# Editing an antibody Fv against a glutaredoxin family protein

The target is a glutaredoxin family protein from Burkholderiaceae: MTKVASLTLYGRVWCHLCEDMRAALEPLLAEFGAQVTVIDVDTDPLLEARYNERVPVLVCDGVELCHYHFDEVRVRAALAAHATLAS

The starting Fv, numbered sequentially along each chain: VH: QVQLKQSGPGLVQPSQSLSITCTVSGFSLARYSIHWVRQSPGKGLEWLGVIRRIGRTYYNTPFTSRLSINKDNSKSQVFFKMNSLQSNDTAIYYCARRDHNYDDDSDYWGQGTLVTVSA VL: DILLTQSPVILSVSPGERVSFSCRASQSIDNDLHWYQQRTNGSPRLLIKYASESVDGIPSRFSGSGSGTDFTLSINSVESEDIADYYCQQTDDVIRTFGAGTKLELK

Predicted complex (target, then binder):
């Protein structure tokens, strides 16, 4: 019953590329029944230092899938791998 | 209409401090980082540091003990201070708006402040 | 700190020639490499962002390529207004670095 892939999107407010990545991700979240947690890196000093100006960054299971621009091939592959494990 | 206007002294005595104010218009300091870069004849461009939109600062390693960057968002001003200047600090100093995580092709620089440290 | 090595130091060309500028990083910086032009008495001007992405207002004769450690800026037909210094900059690290530059001059 709990086979939902969970992604993390590290971003910022007032970030055009972050908004673009969220928009590109939405169809795949719907297709795979997946979720995303959006984290504003400016709310945590450690995240701000780690991610710097290098946002957006999309992560699954601690592995970076893409940054700046959405990589549909890599994201789809990661989501498909989660679906296989759940079955 | 994005502008960065610099003010500050042109001639500095050895071991004194340099202060430059970068006054911005056409954008908010709450949304953009401001970088500082200098250029000396024959040495090219040297990145000095940044003040991030949240106020956190990062300085290039050689300058960490003598460089301080602060800002006042309500006044649209960024304050650059460098202590203990020597003759090899003679350069043109720039503030620049640089935020590579925007899909904005603009890259805006101040007009530069020529700082001469007398020998 | 990430070291950027630009080569050659000077490029001497005739108008209309194709030229290439090299920038090599001391470690992989993915595509976080940007190219700047600086004419005499001018402020630096962004030419290419993220190794190969175009910048509004920059002539199409400028192009960039590469990823990881080896990057190239190209001008496919040099014009006299292109006489300038060219710098690469990396933004993979919070501490930014520039290359030492390549001077483009006329023969």
């Amino acid at each position: 019953m709990t086979k939902v892939a969970s992604l993390t999107l590290y971003g910022r407010v007032w970030c055009h590329l972050c908004e673009d990545m969220r928009a590109a991700l939405e169809p795949l979240l719907a297709e795979f029944g997946a979720q995303v947690t959006v984290i504003d890196v400016d709310t945590d000093p450690l995240l701000e230092a780690r991610y710097n100006e290098r946002v957006p960054v999309l992560v699954c299971d601690g592995v970076e899938l893409c940054h700046y621009h959405f990589d549909e091939v890599r994201v789809r592959a990661a989501l498909a791998a989660h679906a296989t494990l759940a079955s | 209409q994005v502008q960065l206007k610099q003010s500050g002294p042109g001639l500095v005595q050895p071991s004194q401090s340099l202060s430059i104010t970068c006054t911005v218009s056409g954008f908010s300091l709450a949304r953009y980082s401001i970088h500082w870069v200098r250029q000396s004849p024959g040495k090219g461009l040297e990145w000095l540091g940044v003040i991030r939109r949240i106020g956190r600062t990062y300085y290039n390693t050689p300058f960490t003990s003598r460089l301080s960057i602060n800002k006042d968002n309500s006044k649209s001003q960024v304050f650059f201070k460098m202590n203990s200047l020597q003759s090899n600090d003679t350069a043109i100093y720039y503030c620049a708006r640089r935020d590579h995580n925007y899909d904005d092709d603009s890259d805006y620089w101040g007009q530069g402040t020529l700082v001469t440290v007398s020998a | 700190d990430i070291l950027l090595t630009q080569s050659p130091v000077i490029l001497s060309v005739s108008p209309g020639e194709r030229v290439s500028f090299s920038c090599r990083a001391s470690q992989s910086i993915d595509n976080d490499l940007h190219w700047y032009q600086q004419r005499t008495n001018g402020s630096p001007r962004l030419l290419i962002k993220y190794a190969s992405e175009s910048v509004d207002g920059i002539p199409s004769r400028f192009s960039g390529s590469g990823s990881g450690t080896d990057f190239t800026l190209s001008i496919n037909s040099v014009e006299s207004e292109d006489i300038a210094d060219y710098y690469c900059q990396q933004t993979d690290d919070v501490i930014r670095t520039f290359g030492a530059g390549t001077k483009l001059e006329l023969k």

Every structure and binding effect described here is predicted by computation, not measured.

## Heavy His35Gln and light Asp30Glu/Asp93Ser

In the starting design, heavy His35 hydrogen-bonds to target Glu53 and light Asp30 to target His67, while light Asp93 grazes target Asn52. Replacing all three is predicted to diminish binding sharply. The mutant has no reliable modelled placement, and no single edit can be blamed.

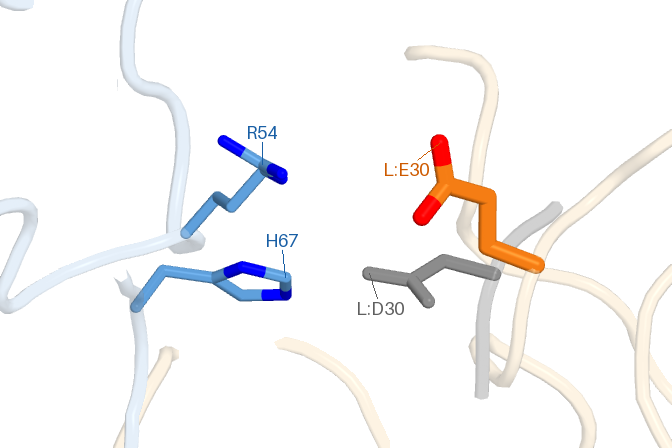
Light Asp30Glu overlaid on the parent pose near target Arg54 and His67, with the old side chain gray, the new one orange and target residues blue. The close-ups each come from a single predicted structure, whose polar contacts are dashed; a bond that most other predictions lack is treated as absent in the text.

## Heavy Ile54Arg

Heavy Ile54 rests against target Asp42 and Glu48. With arginine there, the mutant ranks lower. Its pose is uncertain, leaving it unexplained why a positive charge fares poorly beside two acids.

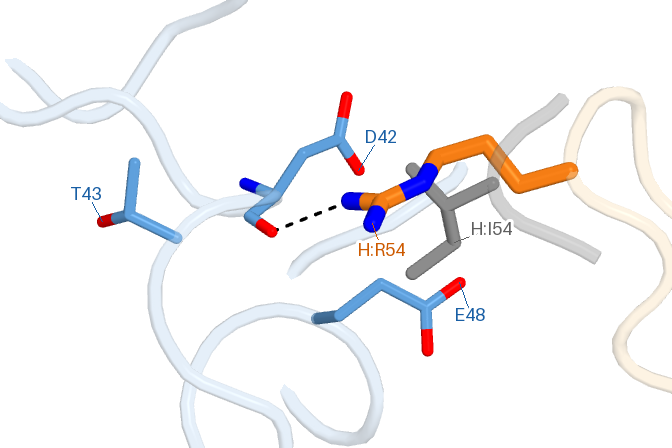
Heavy Ile54Arg with target Asp42, Thr43 and Glu48.

## Heavy Asp103Glu and light Asp30Asn/Val94Ile

Heavy Asp103 touches target Leu17, near the like-charged Asp20. Light Asp30 bonds to target His67, and light Val94 meets target Asn52. The ranking hardly moves. The Leu17 and His67 contacts disappear, suggesting neither is essential here, while light Ile94 still reaches Asn52.

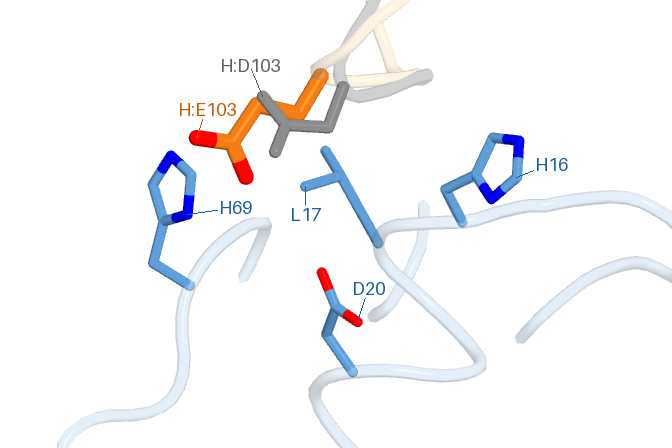
Heavy Asp103Glu with target His16, Leu17, Asp20 and His69.

## Heavy Ile54Phe and light Val94Ile

These edits enlarge heavy Ile54, beside target Asp42 and Glu48, and light Val94, beside target Asn52. Predicted binding stays about level. The new residues keep the Asp42 and Asn52 contacts but not Glu48, and heavy Arg56 loses its bond to the target Pro45 backbone. Extra bulk seems to add little.

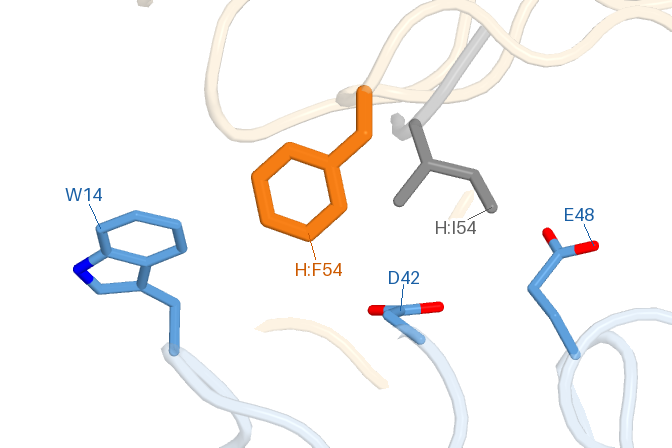
Heavy Ile54Phe with target Trp14, Asp42 and Glu48.

## Heavy Arg52Ser/Asn101Gly

Heavy Arg52 forms a salt bridge with target Glu48 and a hydrogen bond with Asn52, while heavy Asn101 touches target Cys15. This mutant ranks below the parent sequence and cannot be placed reliably. Serine and glycine may be too short to maintain those contacts.

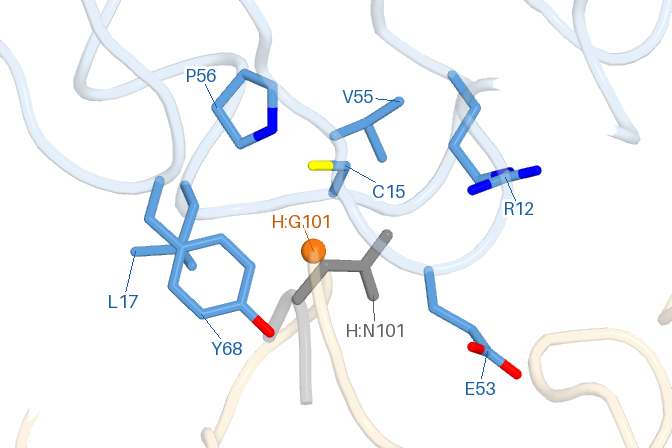
Heavy Asn101Gly with target residues including Arg12, Cys15 and Val55.

## Heavy Arg31Lys/Arg52Gln/Arg53Leu

Heavy Arg31 lies against target Trp14, heavy Arg52 pairs with target Glu48, and heavy Arg53 bonds to the target Val13 backbone. Without these arginines, the design ranks far lower. No dependable pose emerges, so lost charge and hydrogen bonding are only plausible causes.

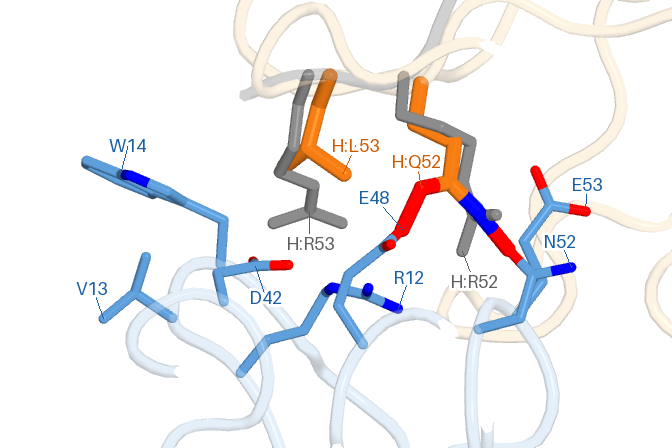
Heavy Arg52Gln/Arg53Leu with target residues including Val13, Glu48 and Asn52.

## Heavy Ile54Gly/Asn101Phe

One edit removes the side chain meeting target Asp42 and Glu48, and the other puts a ring where heavy Asn101 meets target Cys15. Together they are predicted to diminish binding. The structure is too uncertain to show why.

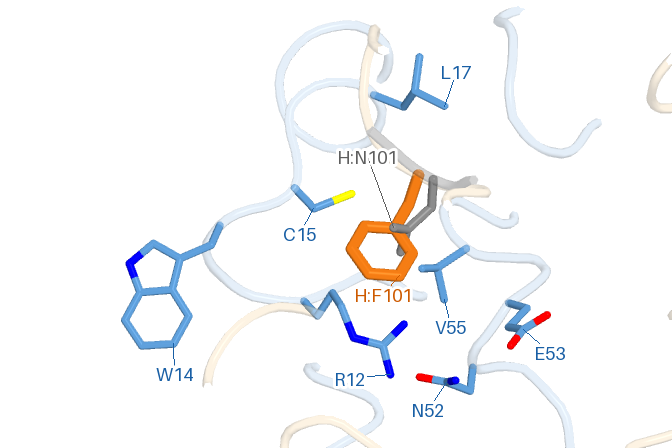
Heavy Asn101Phe with target residues including Trp14, Cys15 and Val55.

## Light Asp32Glu/Tyr50Pro

Both original residues press against target Tyr68, and light Asp32 also hydrogen-bonds to it. The mutant ranks higher and becomes the parent sequence.

Light Glu32 keeps both Tyr68 interactions and adds a salt bridge to target Arg54, while light Pro50 only brushes Tyr68. Glutamate's extra methylene probably supplies the reach, though neither edit is tested alone.

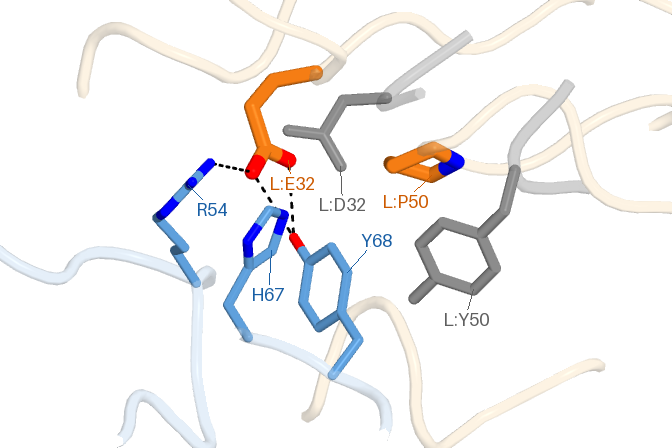
Light Asp32Glu/Tyr50Pro with target Arg54, His67 and Tyr68.

## Heavy Arg31Gln and light Asp30Trp

Heavy Arg31 contacts target Trp14, and light Asp30 now pairs with target Arg54. Changing both lowers the ranking. Heavy Gln31 stays against Trp14, but light Trp30 finds no stable partner, making the lost salt bridge the likelier cause.

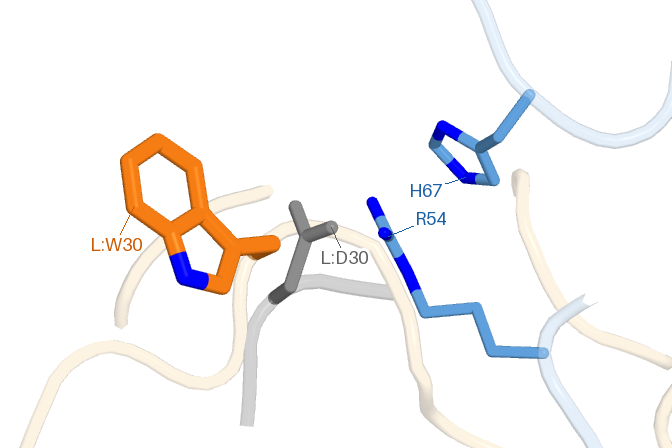
Light Asp30Trp with target Arg54 and His67.

## Heavy Asp103Glu

In the parent sequence, heavy Asp103 nestles against target His16 and Leu17 and bonds to their backbone. Lengthening it leaves predicted binding essentially unchanged, and the edit is not kept. Glutamate makes the same bonds and also touches target Cys15, so either acid seems to suit this stretch of helix.

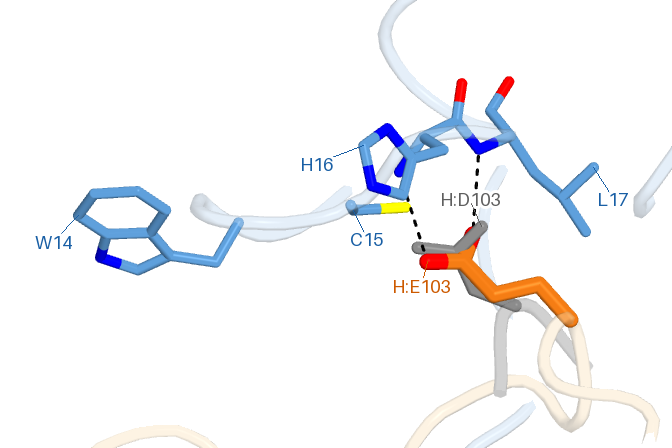
Heavy Asp103Glu with target Trp14, Cys15, His16 and Leu17.

## Heavy Ile54Arg/Asp103Tyr and light Thr91Pro

Heavy Ile54 meets target Asp42 and Glu48, heavy Asp103 holds target His16 and Leu17, and the light Thr91 backbone bonds to target Asn52. This combination ranks far lower.

Heavy Arg54 gains a salt bridge to target Asp40, but the hydrogen bonds at the other two sites vanish, and light Glu32 lets go of target Arg54 and Tyr68. Those losses probably outweigh the gain.

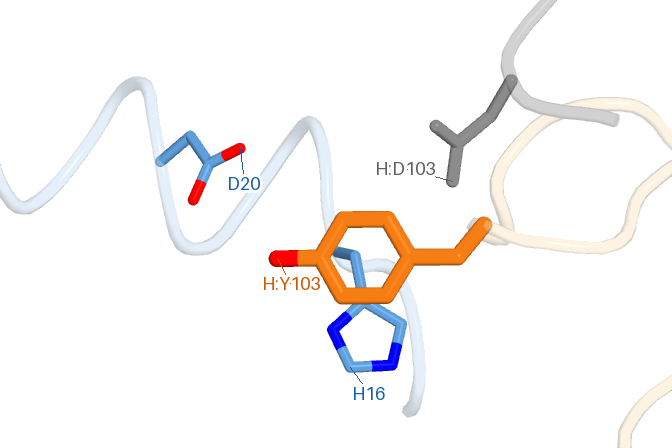
Heavy Asp103Tyr near target His16 and Asp20, with the parent overlaid on the mutant's pose.

## Heavy Arg52His/Tyr58Gly/Asn101Ile

Heavy Arg52 and Tyr58 both engage target Glu48, while heavy Asn101 skims target Glu53 and Tyr68. The mutant roughly ties with the parent sequence, which stays.

Heavy His52 bonds to target Asn52 and touches Glu53, and heavy Ile101 leans on target Tyr68. New packing may offset the lost bonds to target Glu48 and both lost light-chain salt bridges to target Arg54.

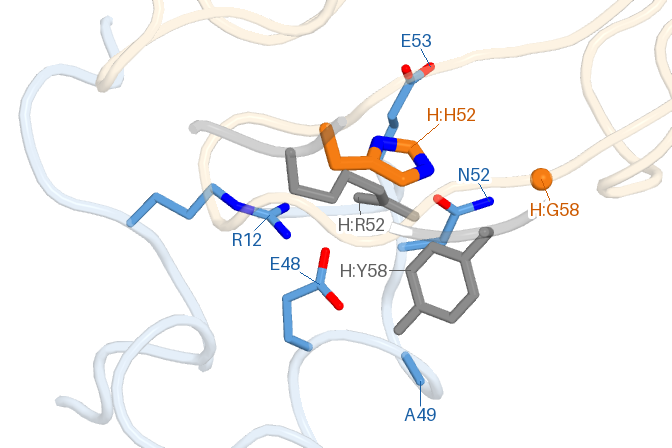
Heavy Arg52His/Tyr58Gly with target residues including Glu48, Asn52 and Glu53.

## Heavy Arg52Lys

Heavy Arg52 pairs with target Glu48 and bonds to Asn52, close to the target's positive Arg12. Lysine is predicted to boost binding, and this edit is carried forward.

Heavy Lys52 keeps the hydrogen bond and bridges both target Glu48 and Glu53. Its compact charged tip may fit better between the acids, even though neighboring heavy Arg53 and Ile54 shed contacts.

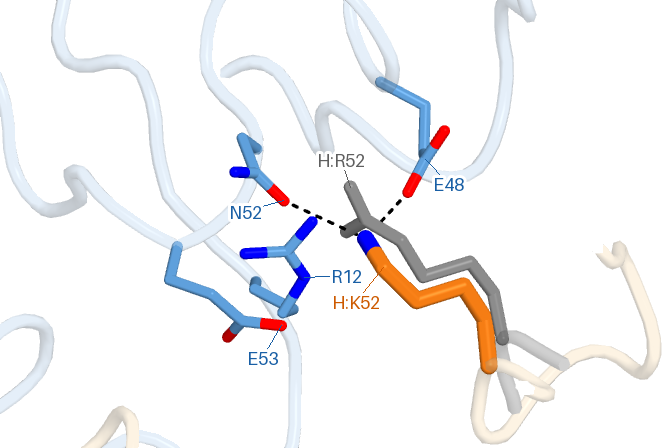
Heavy Arg52Lys with target Arg12, Glu48, Asn52 and Glu53.

## Heavy Tyr58Phe/Asp103Ser

Heavy Tyr58 hydrogen-bonds to target Glu48, and heavy Asp103 touches target His16. The double mutant ranks lower. Heavy Phe58 makes no lasting contact, Ser103 scarcely reaches the target, and Lys52 loses its bridge to Glu48. The missing tyrosine hydroxyl may matter here, though the edits cannot be separated.

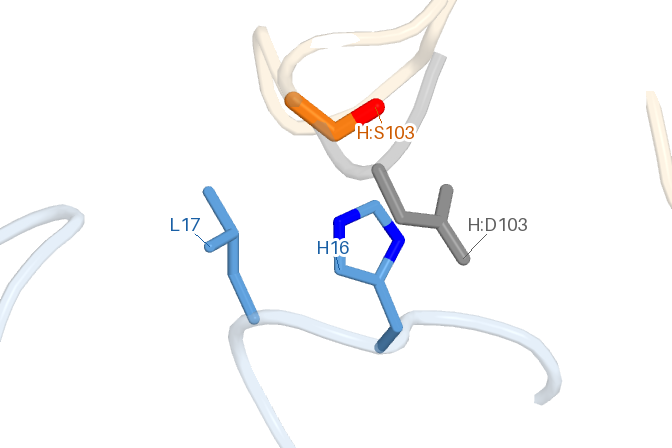
Heavy Asp103Ser with target His16 and Leu17.

## Heavy Tyr58Gly/Asn101Arg and light Asn31Ser

Heavy Tyr58 bonds to target Glu48, heavy Asn101 touches target Cys15, and light Asn31 bonds to target His67. These edits are predicted to diminish binding. Heavy Arg101 gains a bond to the target Trp14 backbone, apparently too little compensation when heavy Gly58 and light Ser31 both disengage.

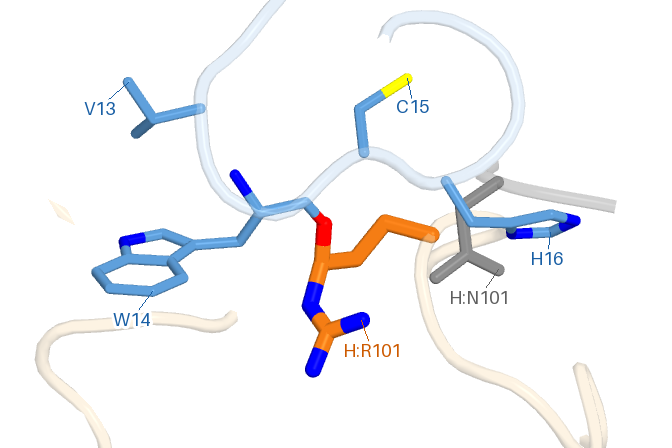
Heavy Asn101Arg with target Val13, Trp14, Cys15 and His16.

## Heavy Ser33Gly

Heavy Ser33 makes only glancing contact with target Glu53. The glycine mutant ranks far lower and has no trustworthy pose. So faint a contact does not explain the drop; glycine might loosen the CDR-H1 loop.

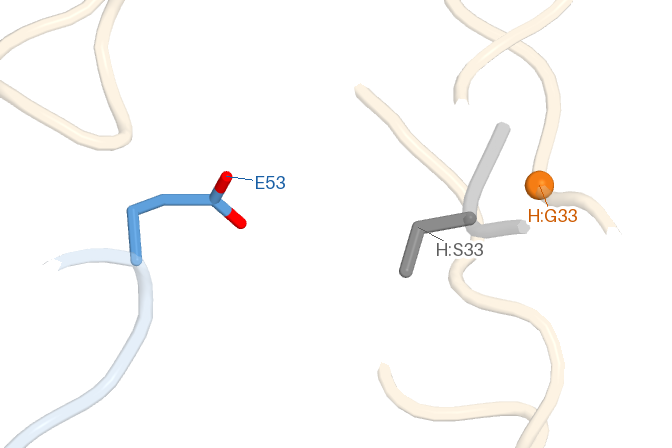
Heavy Ser33Gly with target Glu53.

## Heavy Ile54Arg/Asn101His/Tyr102Ser

Heavy Ile54, Asn101 and Tyr102 sit against target Asp42, Cys15 and Tyr68, respectively. The mutant ranks higher, and all three edits are kept.

Heavy Arg54 adds a salt bridge to target Asp40. Heavy His101 tucks against target Arg12, Cys15 and Val55 and bonds to Glu53, while heavy Ser102 has no stable partner. Histidine's polar ring plausibly suits this mixed surface, but no edit earns the credit alone.

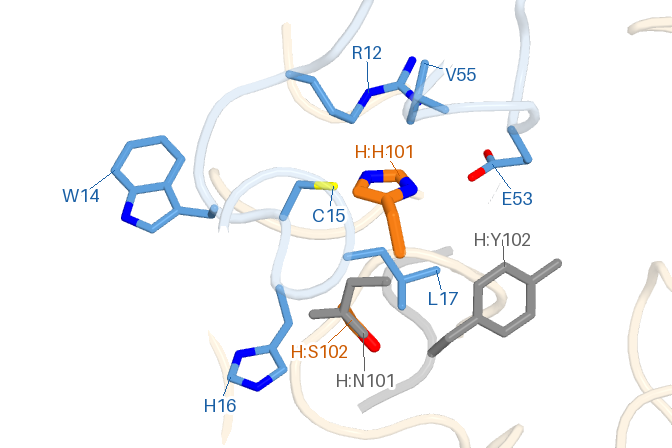
Heavy Asn101His/Tyr102Ser with target residues including Arg12, Cys15, Glu53 and Val55.

## The resulting design and what the target wants

The best design ranks far higher than the start, with a moderately confident predicted interface. It carries heavy Arg52Lys/Ile54Arg/Asn101His/Tyr102Ser and light Asp32Glu/Tyr50Pro: VH: QVQLKQSGPGLVQPSQSLSITCTVSGFSLARYSIHWVRQSPGKGLEWLGVIKRRGRTYYNTPFTSRLSINKDNSKSQVFFKMNSLQSNDTAIYYCARRDHHSDDDSDYWGQGTLVTVSA VL: DILLTQSPVILSVSPGERVSFSCRASQSIDNELHWYQQRTNGSPRLLIKPASESVDGIPSRFSGSGSGTDFTLSINSVESEDIADYYCQQTDDVIRTFGAGTKLELK

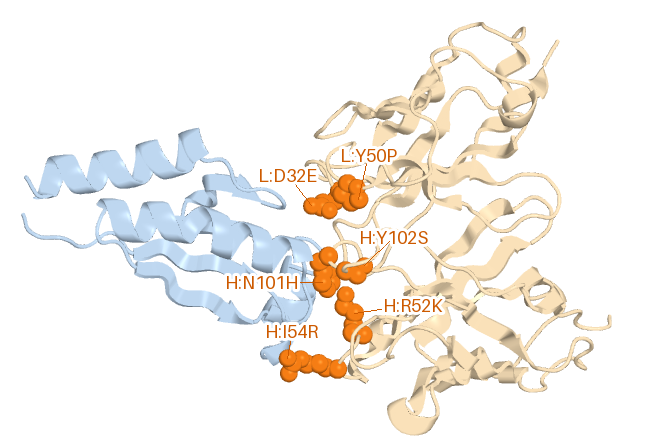
The whole final complex, with the target pale blue, the binder pale orange and side chains that differ from the start as orange spheres.

The predictions favor positive side chains facing the target's acids: heavy Lys52 and light Arg96 at target Glu53, and heavy Arg56 at target Glu48, supported by heavy Tyr58's hydroxyl. Lysine at heavy 52 is the only improvement traced to one edit. Heavy Arg54 reaches target Asp40, but depends on context, since it ranks lower alone in the starting design.

Around target Arg54 and Tyr68, the predictions favor acids at light 30 and 32, with the longer glutamate at 32. Near target Cys15, they favor a design whose heavy 101 both packs and hydrogen-bonds, as histidine does.

They disfavor glycine at heavy 33, replacing heavy arginines 31, 52 and 53 together, and combinations that strip polar contacts from heavy Tyr58 or the light-chain acids without enough new contact elsewhere.